# A minibinder at a strand edge of a DUF2513 protein

An exposed strand edge poses a problem of selectivity: its backbone offers hydrogen bonds to almost any extended peptide, so a partner must also fit the surrounding side chains. On this target, a DUF2513 domain-containing protein from Planococcaceae, those side chains mixed aromatic and aliphatic surfaces with polar and charged groups.

Target sequence: MKLNHDCVRDLLMAVEELPNITMLYSLVYLSENGHLKNCDYSLDDLAYTASRLREANYLHASPNQSADYYYVKNLTYDGHLFLDSIRDPLIWKKTKEATSTVASVSLKTVFELGTQLGTQFVKKAIGLD

Starting binder, 63 residues: GASGRTIFEFLVPAEEAEAVIREMVEEDGYVLLDARPAHLYIPDIDDRPDGADYAVLRARRRQ

All structures and effects on binding described here were computed, making them plausible estimates rather than measurements.

At the start, the binder's first strand paired through Glu9 and Leu11 with the target's Ser26 and Leu24. The binder's Phe8 and Phe10 flanked the target's Tyr29, while a binder loop carrying Ile42, Asp44 and Ile45 lay over the target's His60, Ser62 and Lys73. Each step edited the reference, meaning the best binder so far.

## Step 1: E23R/Y30F

With E23R/Y30F, predicted binding improved. Position 30, on the binder's second strand, had only grazed the target's Tyr29 as tyrosine but packed against it as phenylalanine, and the binder's Ile45 also reached the target's Ala61. Losing the hydroxyl may have let the rings settle together, although the helical edit E23R, which made no steady contact here, could also have contributed. Both edits entered the reference.

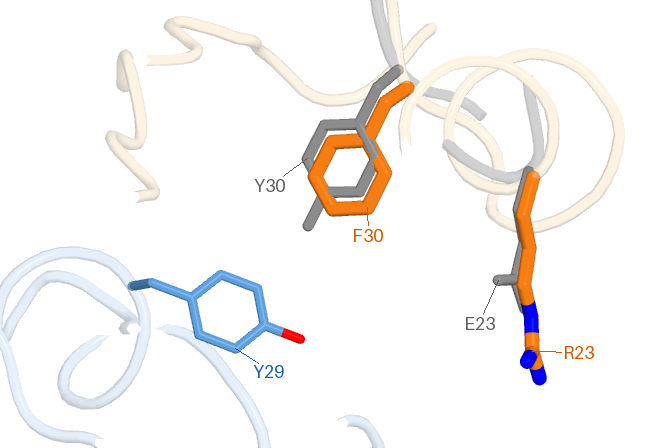
Y30F and E23R with the target's Tyr29, showing old side chains in gray, new ones in orange and target residues in blue. The close-ups each come from a single predicted structure, whose polar contacts are dashed; some don't hold up in repeat predictions, and the text doesn't count them.

## Step 2: F8D/E16D

When tested, F8D/E16D came out far behind the reference in the prediction, with no dependable bound arrangement. The binder's Phe8 had covered the target's Val28, Tyr29 and Glu32, and its Glu16 had hydrogen-bonded to the target's Thr22. Aspartate at position 8 plausibly sacrificed nonpolar cover while bringing like charges together. The reference was retained.

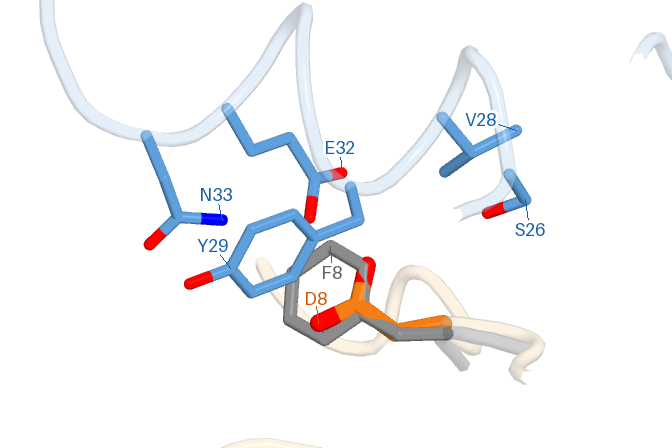
F8D near the target's Val28, Tyr29 and Glu32.

## Step 3: L11V/I45L

Once L11V/I45L was made, the modelled interaction weakened, and the pair was discarded. The binder's Val11 kept leucine's backbone pairing and its packing on the target's Leu24 and Tyr71, while Leu45 in the loop exchanged the target's Ala61 for Leu24. Since both edits preserved nonpolar character, reach or branching may have mattered.

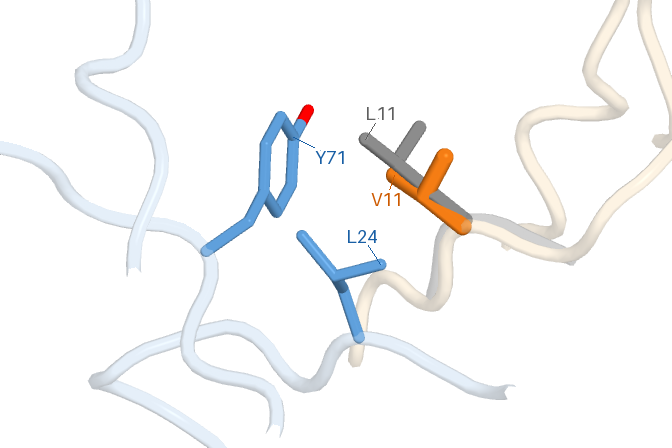
L11V beside the target's Leu24 and Tyr71.

## Step 4: F10Q/V20N

The binder was altered by F10Q/V20N, and its predicted grip loosened greatly. Its Gln10 still touched the target's Met23, Tyr25 and Tyr29 and added a hydrogen bond to the Ser26 backbone. The binder's helical Asn20 bonded to the target's Asn20, but binder Glu9 lost its strand pairing. The new bonds probably could not repay the cost of placing amides against the nonpolar Met23. Neither edit was kept.

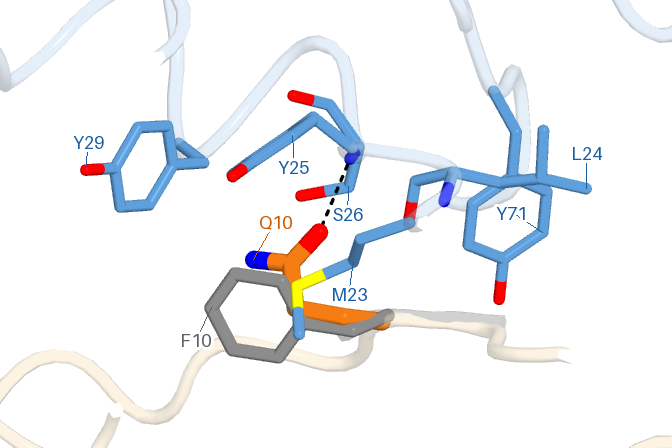
F10Q among the target's Met23, Tyr25, Ser26 and Tyr29.

## Step 5: P13T/R61K

P13T/R61K rendered the binder far less potent than the reference in the model, and was dropped. The binder's Thr13 only brushed the target's Thr22, against which proline had rested. On the binder's third strand, Lys61 preserved arginine's hydrogen bond to the target's Asn33. Contacts with the target's Tyr69 and Ser62 also lapsed, but these modest changes did not clearly explain so large a loss.

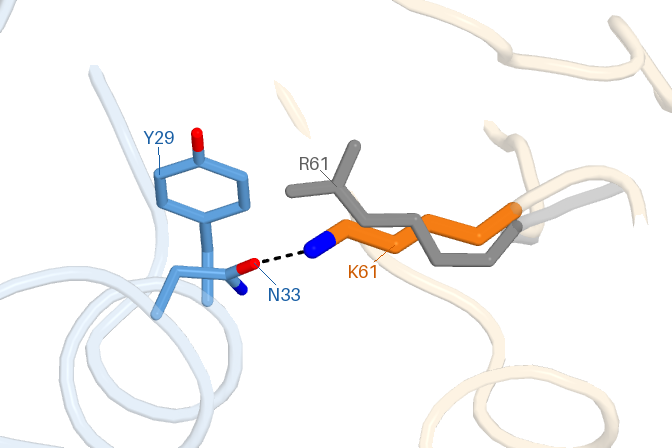
R61K near the target's Tyr29 and Asn33.

## Step 6: E9F/I45Y

As for E9F/I45Y, predicted binding suffered. The binder's Phe9 kept the strand pairing and lay against the target's Asp68, Tyr69 and Tyr71, but could not reproduce glutamate's hydrogen bond to Tyr71. Binder Tyr45 bonded to the target's Lys73 while losing touch with Ala61. Either ring may have fitted less well than the side chain it replaced, and the reference stood.

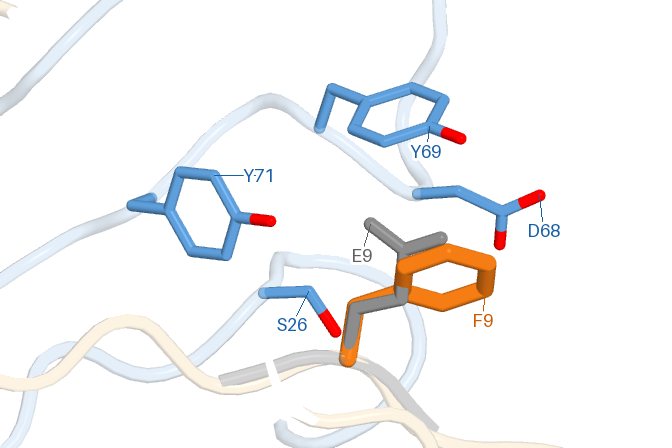
E9F beside the target's Asp68, Tyr69 and Tyr71.

## Step 7: E9R/P13V

Put to the test, E9R/P13V came out ahead in predicted binding and became the reference. The contacts explained this poorly: the binder's Arg9 retained only packing on the target's Tyr69, and Val13 scarcely met the target's Thr22. The binder's loop, however, gained packing on the target's Leu24 and a backbone hydrogen bond to Ser62. Arginine may have suited the neighbourhood of the target's acidic Asp68, and valine generally favors strands, but neither effect was isolated.

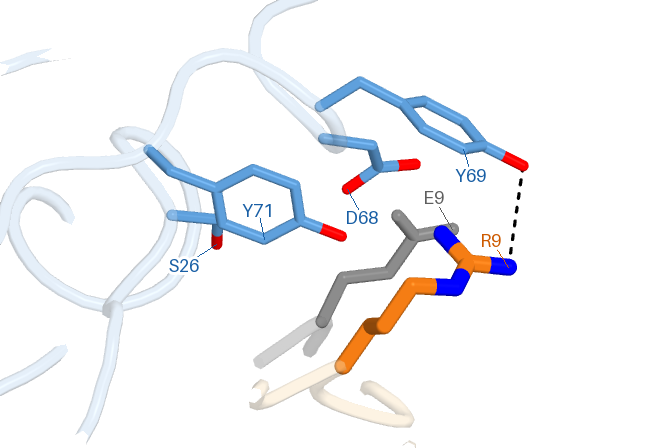
E9R near the target's Ser26, Asp68, Tyr69 and Tyr71.

## Step 8: E18D/M24L

After E18D/M24L, the modelled interaction remained about as strong as before. Both edits lay in the binder's helix, where Leu24 packed on the target's Met23 as methionine had, and position 18 made no lasting contact. The binder's Arg9 paired with the target's Ser26, while its loop lost some contacts. Such conservative exchanges appeared tolerable, but the reference was unchanged.

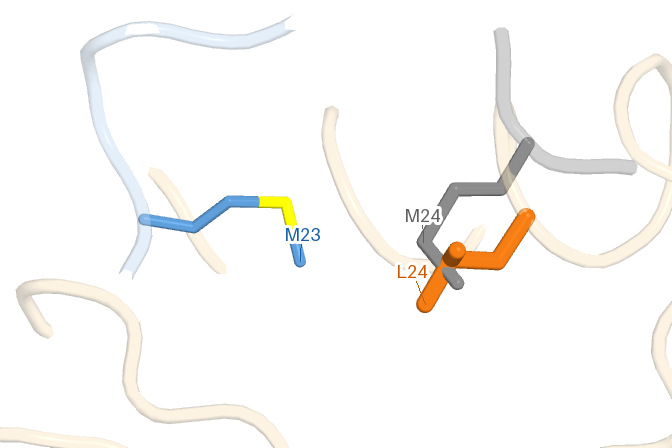
M24L beside the target's Met23.

## Step 9: F8Y/D44E

Altering the binder by F8Y/D44E greatly loosened its computed grip, and neither edit survived. Binder Tyr8 kept phenylalanine's packing and added a hydrogen bond to the target's Glu32. Binder Glu44 kept aspartate's salt bridge to the target's Arg54 but no longer packed against it, and the loop withdrew from the target's Leu24. The hydroxyl may have been costly to bury, or the longer acid may have displaced the loop.

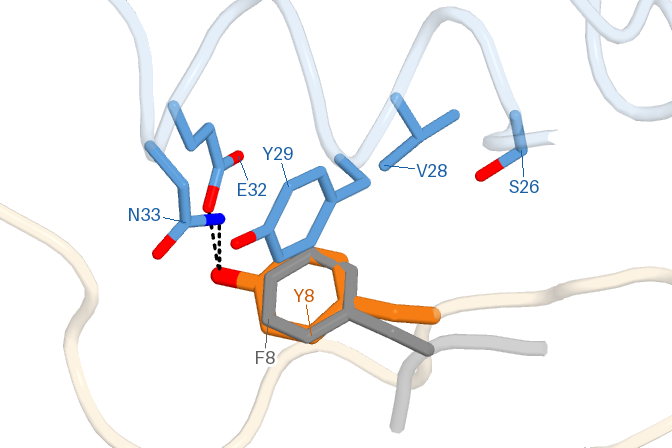
F8Y beside the target's Val28, Tyr29 and Glu32.

## Step 10: L11K/M24L

L11K/M24L left the binder far less potent by prediction, without a reliable placement on the target, and was rejected. Because M24L had been tolerated in step 8, suspicion fell on the lysine. The binder's Leu11 had nestled against the target's Leu24 and Tyr71, where a charged amine would presumably lose water without finding a partner.

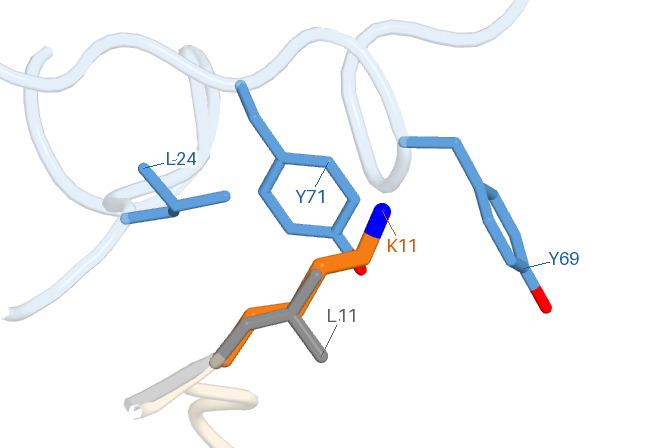
L11K laid onto the earlier design's pose, near the target's Leu24, Tyr69 and Tyr71.

## Step 11: R23L/R61N

In the case of R23L/R61N, predicted binding suffered severely, and no trustworthy complex emerged. In the reference, which stayed in place, the binder's Arg23 had come to hydrogen-bond with the target's Asn20, and its Arg61 with the target's Tyr29 and Asn33. Leucine had no side-chain donor, and asparagine probably lacked the reach.

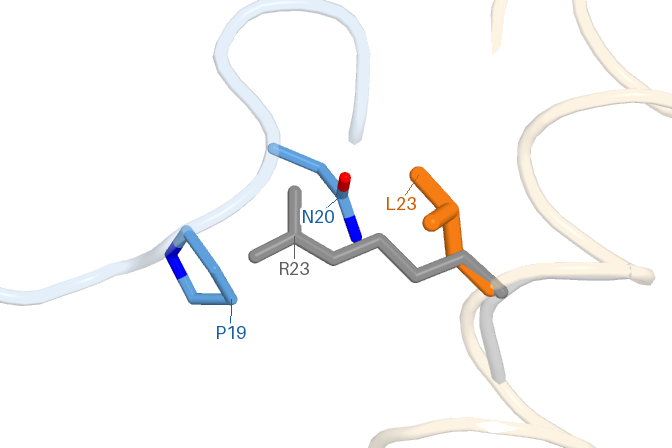
R23L laid onto the earlier design's pose, near the target's Pro19 and Asn20.

## Step 12: F8L/F10L

On testing, F8L/F10L fell far behind the reference in computed binding and was set aside. The binder's leucines touched the same target residues as the phenylalanines had, including Tyr25 and Tyr29, and its Arg9 even paired with the target's Ser26. Nonpolar character alone thus seemed insufficient, and one or both positions probably needed a broad, flat ring.

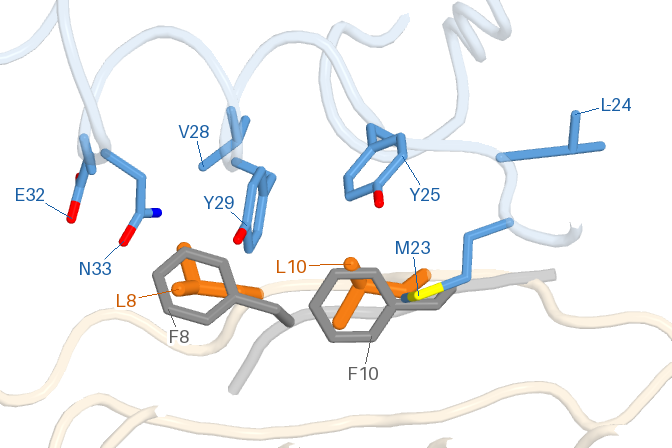
F8L and F10L against the target's Met23, Tyr25, Val28 and Tyr29.

## Step 13: R9K/I45A

Once R9K/I45A was introduced, the predicted interaction was badly undermined, and the binder's position became uncertain. Alanine likely could not fill the space that binder Ile45 had occupied among the target's Leu24, His60, Ala61 and Lys73. Lysine kept the charge of binder Arg9 but lacked its flat guanidinium group, which may have suited the target's Tyr69. The pair was discarded.

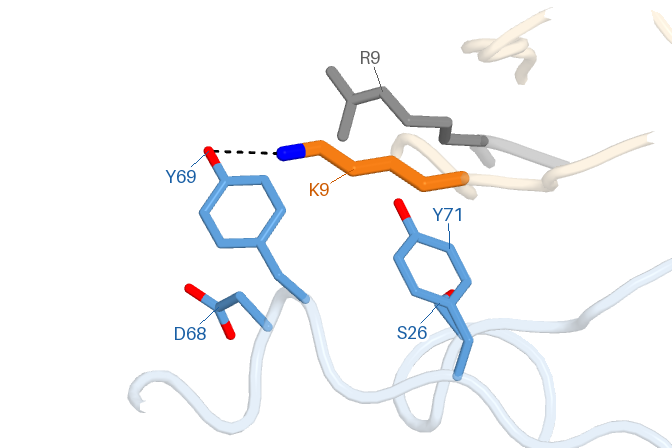
R9K near the target's Asp68, Tyr69 and Tyr71.

## Step 14: T6K/V20F

The binder was changed by T6K/V20F, and its predicted hold slackened drastically, leaving no credible docking. Its loop residue Thr6 had packed against and hydrogen-bonded to the target's Glu32, while its Val20 had touched the target's Met23. Lysine might have lost that close fit despite its complementary charge, and phenylalanine might have crowded the helix. The reference was retained.

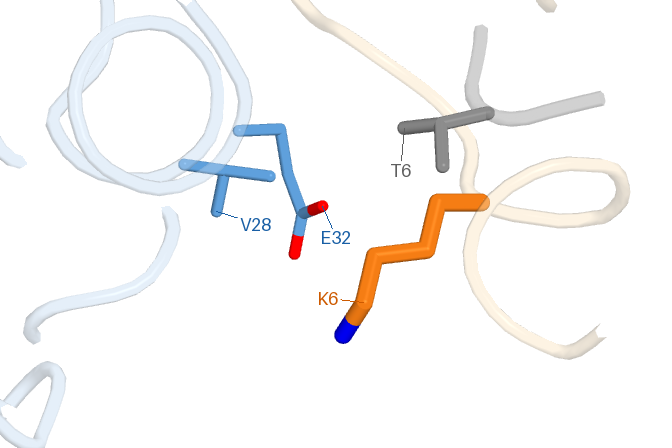
T6K near the target's Val28 and Glu32.

## Step 15: F8Y/R9L

F8Y/R9L made the binder far less potent in the model and was not adopted. Binder Tyr8 hydrogen-bonded to the target's Glu32 and Asn33, but binder Thr6 stopped packing on that glutamate. Binder Leu9 lost the target's Tyr69 and merely skimmed Tyr71. This second large loss with F8Y cast doubt on the hydroxyl, though it was again accompanied by another edit.

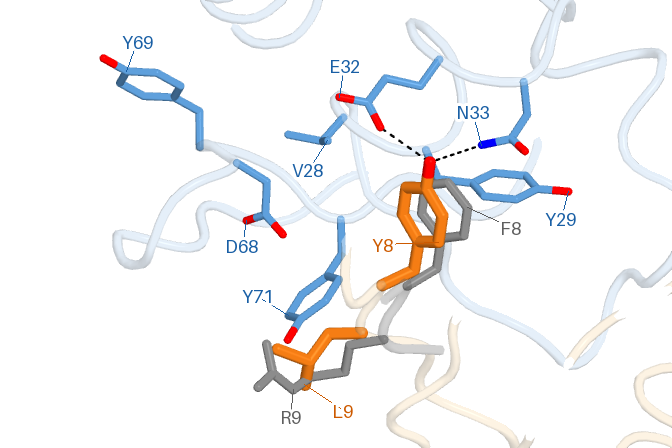
F8Y and R9L near the target's Glu32, Asn33, Tyr69 and Tyr71.

## Step 16: R9N/D44E

With R9N/D44E, expected binding declined, so the reference stood. The binder's Asn9 paired with the target's Ser26, bonded to the Asp68 backbone and packed on Tyr69 and Tyr71. Binder Glu44, however, lost the salt bridge to the target's Arg54, and the loop again left the target's Leu24. Both glutamate variants thus suggested that the extra methylene disturbed the loop.

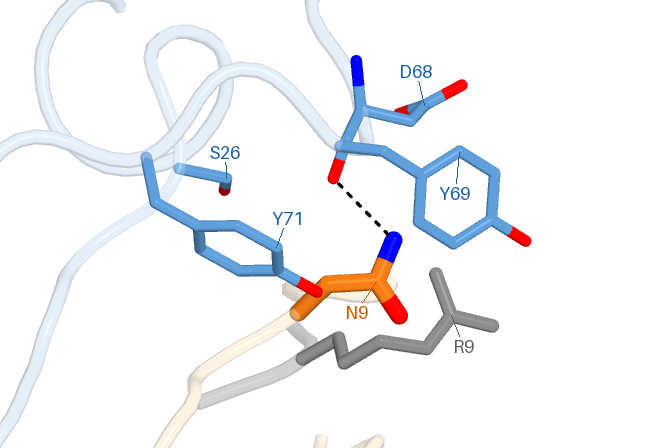
R9N among the target's Ser26, Asp68, Tyr69 and Tyr71.

## Step 17: T6K/D44W

When evaluated, T6K/D44W trailed the reference by a wide predicted margin and yielded no convincing complex. Tryptophan removed the binder's counter-charge to the target's Arg54 and added considerable bulk, while lysine again replaced the threonine facing the target's Glu32. Either could have been responsible, and both were dropped.

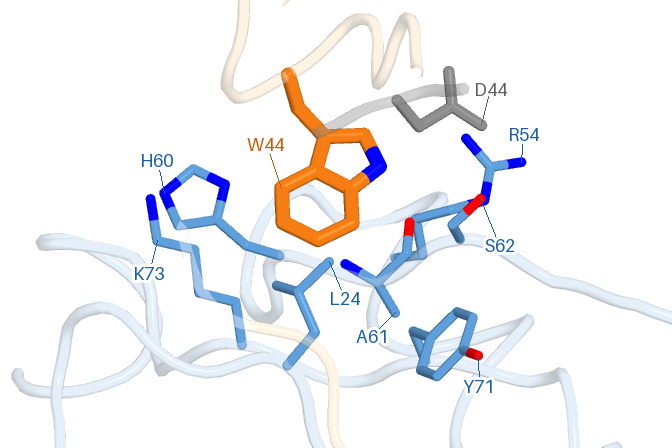
D44W laid onto the earlier design's pose, near the target's Arg54, His60 and Lys73.

## Step 18: Y54R/R61E

Once Y54R/R61E was made, the modelled interaction deteriorated sharply, with no well-defined binding mode, and the pair was rejected. Both edits lay on the binder's third strand. Its Tyr54 had hardly touched the target's Leu24 but may have supported the fold. Glutamate at position 61 could not donate the hydrogen bonds that arginine had offered the target's Tyr29 and Asn33.

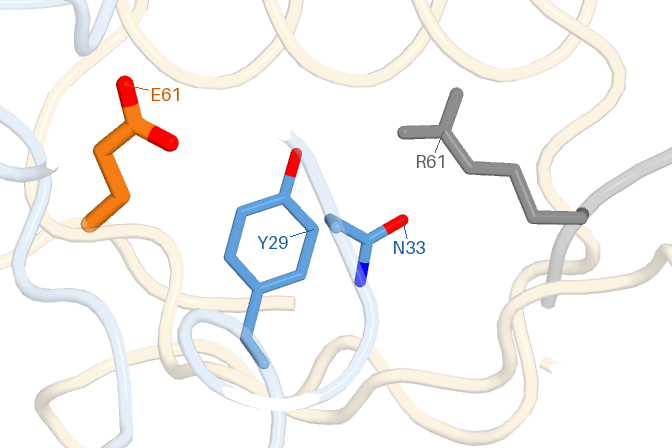
R61E laid onto the earlier design's pose, near the target's Tyr29 and Asn33.

## Step 19: E18D/A59V

The binder was altered by E18D/A59V, and its predicted grip tightened. Neither position made steady contact with the target before or after. The binder's Arg9 regained pairing with the target's Ser26 and packing on Tyr71, while its Phe30 left the target's Tyr29. Arg9 had shifted similarly in step 8 without benefit, so Val59 may have helped by steadying the binder's third strand, an inference the contacts could not confirm. Both edits were kept.

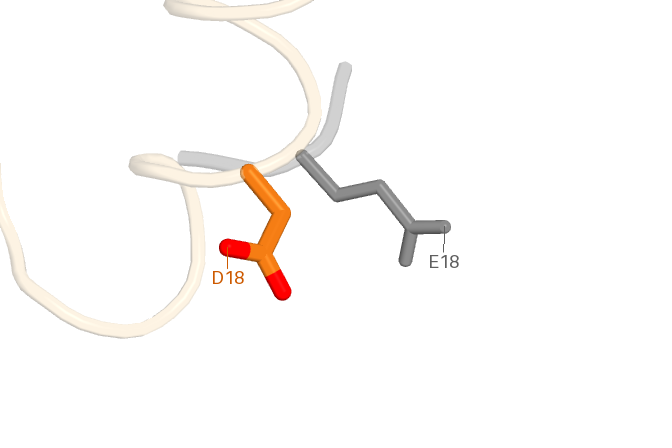
E18D, with no target residue close enough to be drawn.

## The resulting binder

The best design carried E9R/P13V/E18D/E23R/Y30F/A59V. It was predicted to bind far better than the starting binder, with a confidently modelled interface.

Its sequence: GASGRTIFRFLVVAEEADAVIRRMVEEDGFVLLDARPAHLYIPDIDDRPDGADYAVLRVRRRQ

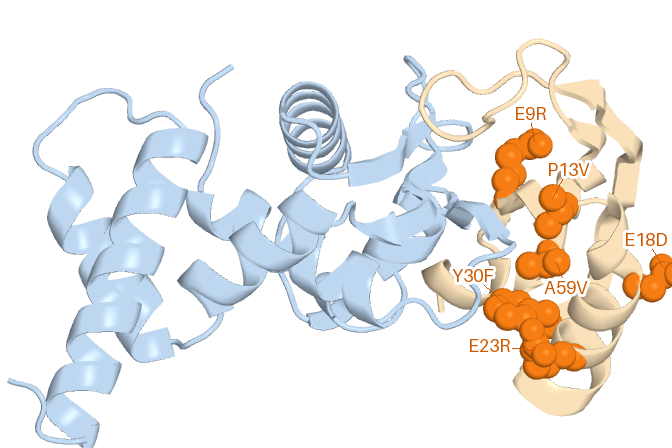
The whole final complex, with the target in pale blue, the binder in pale orange and side chains that differ from the start as orange spheres.

## What the predictions favored

Because edits came in pairs, preferences at single positions remained inferences. The predictions favored a binder strand pairing through positions 9, 11 and 13 with the target's Ser26, Leu24 and Thr22. Along it, they favored phenylalanines at 8 and 10 around the target's Tyr29, arginine at 9 beside its Asp68 and Tyr69, leucine at 11 against its Leu24 and Tyr71, and valine at 13.

Around this strand, the preferred binder offered Thr6 to the target's Glu32, a compact nonpolar Val20 to its Met23, a short acidic Asp44 to its Arg54, a branched Ile45 to the surface around its His60, and a long hydrogen-bond donor, Arg61, to its Asn33.

The predictions argued against polar or charged groups on the nonpolar patches, smaller replacements for the phenylalanines, and resizing at binder positions 44 and 45. An added hydrogen bond was no guarantee of stronger predicted binding when it came with a change in the surrounding fit.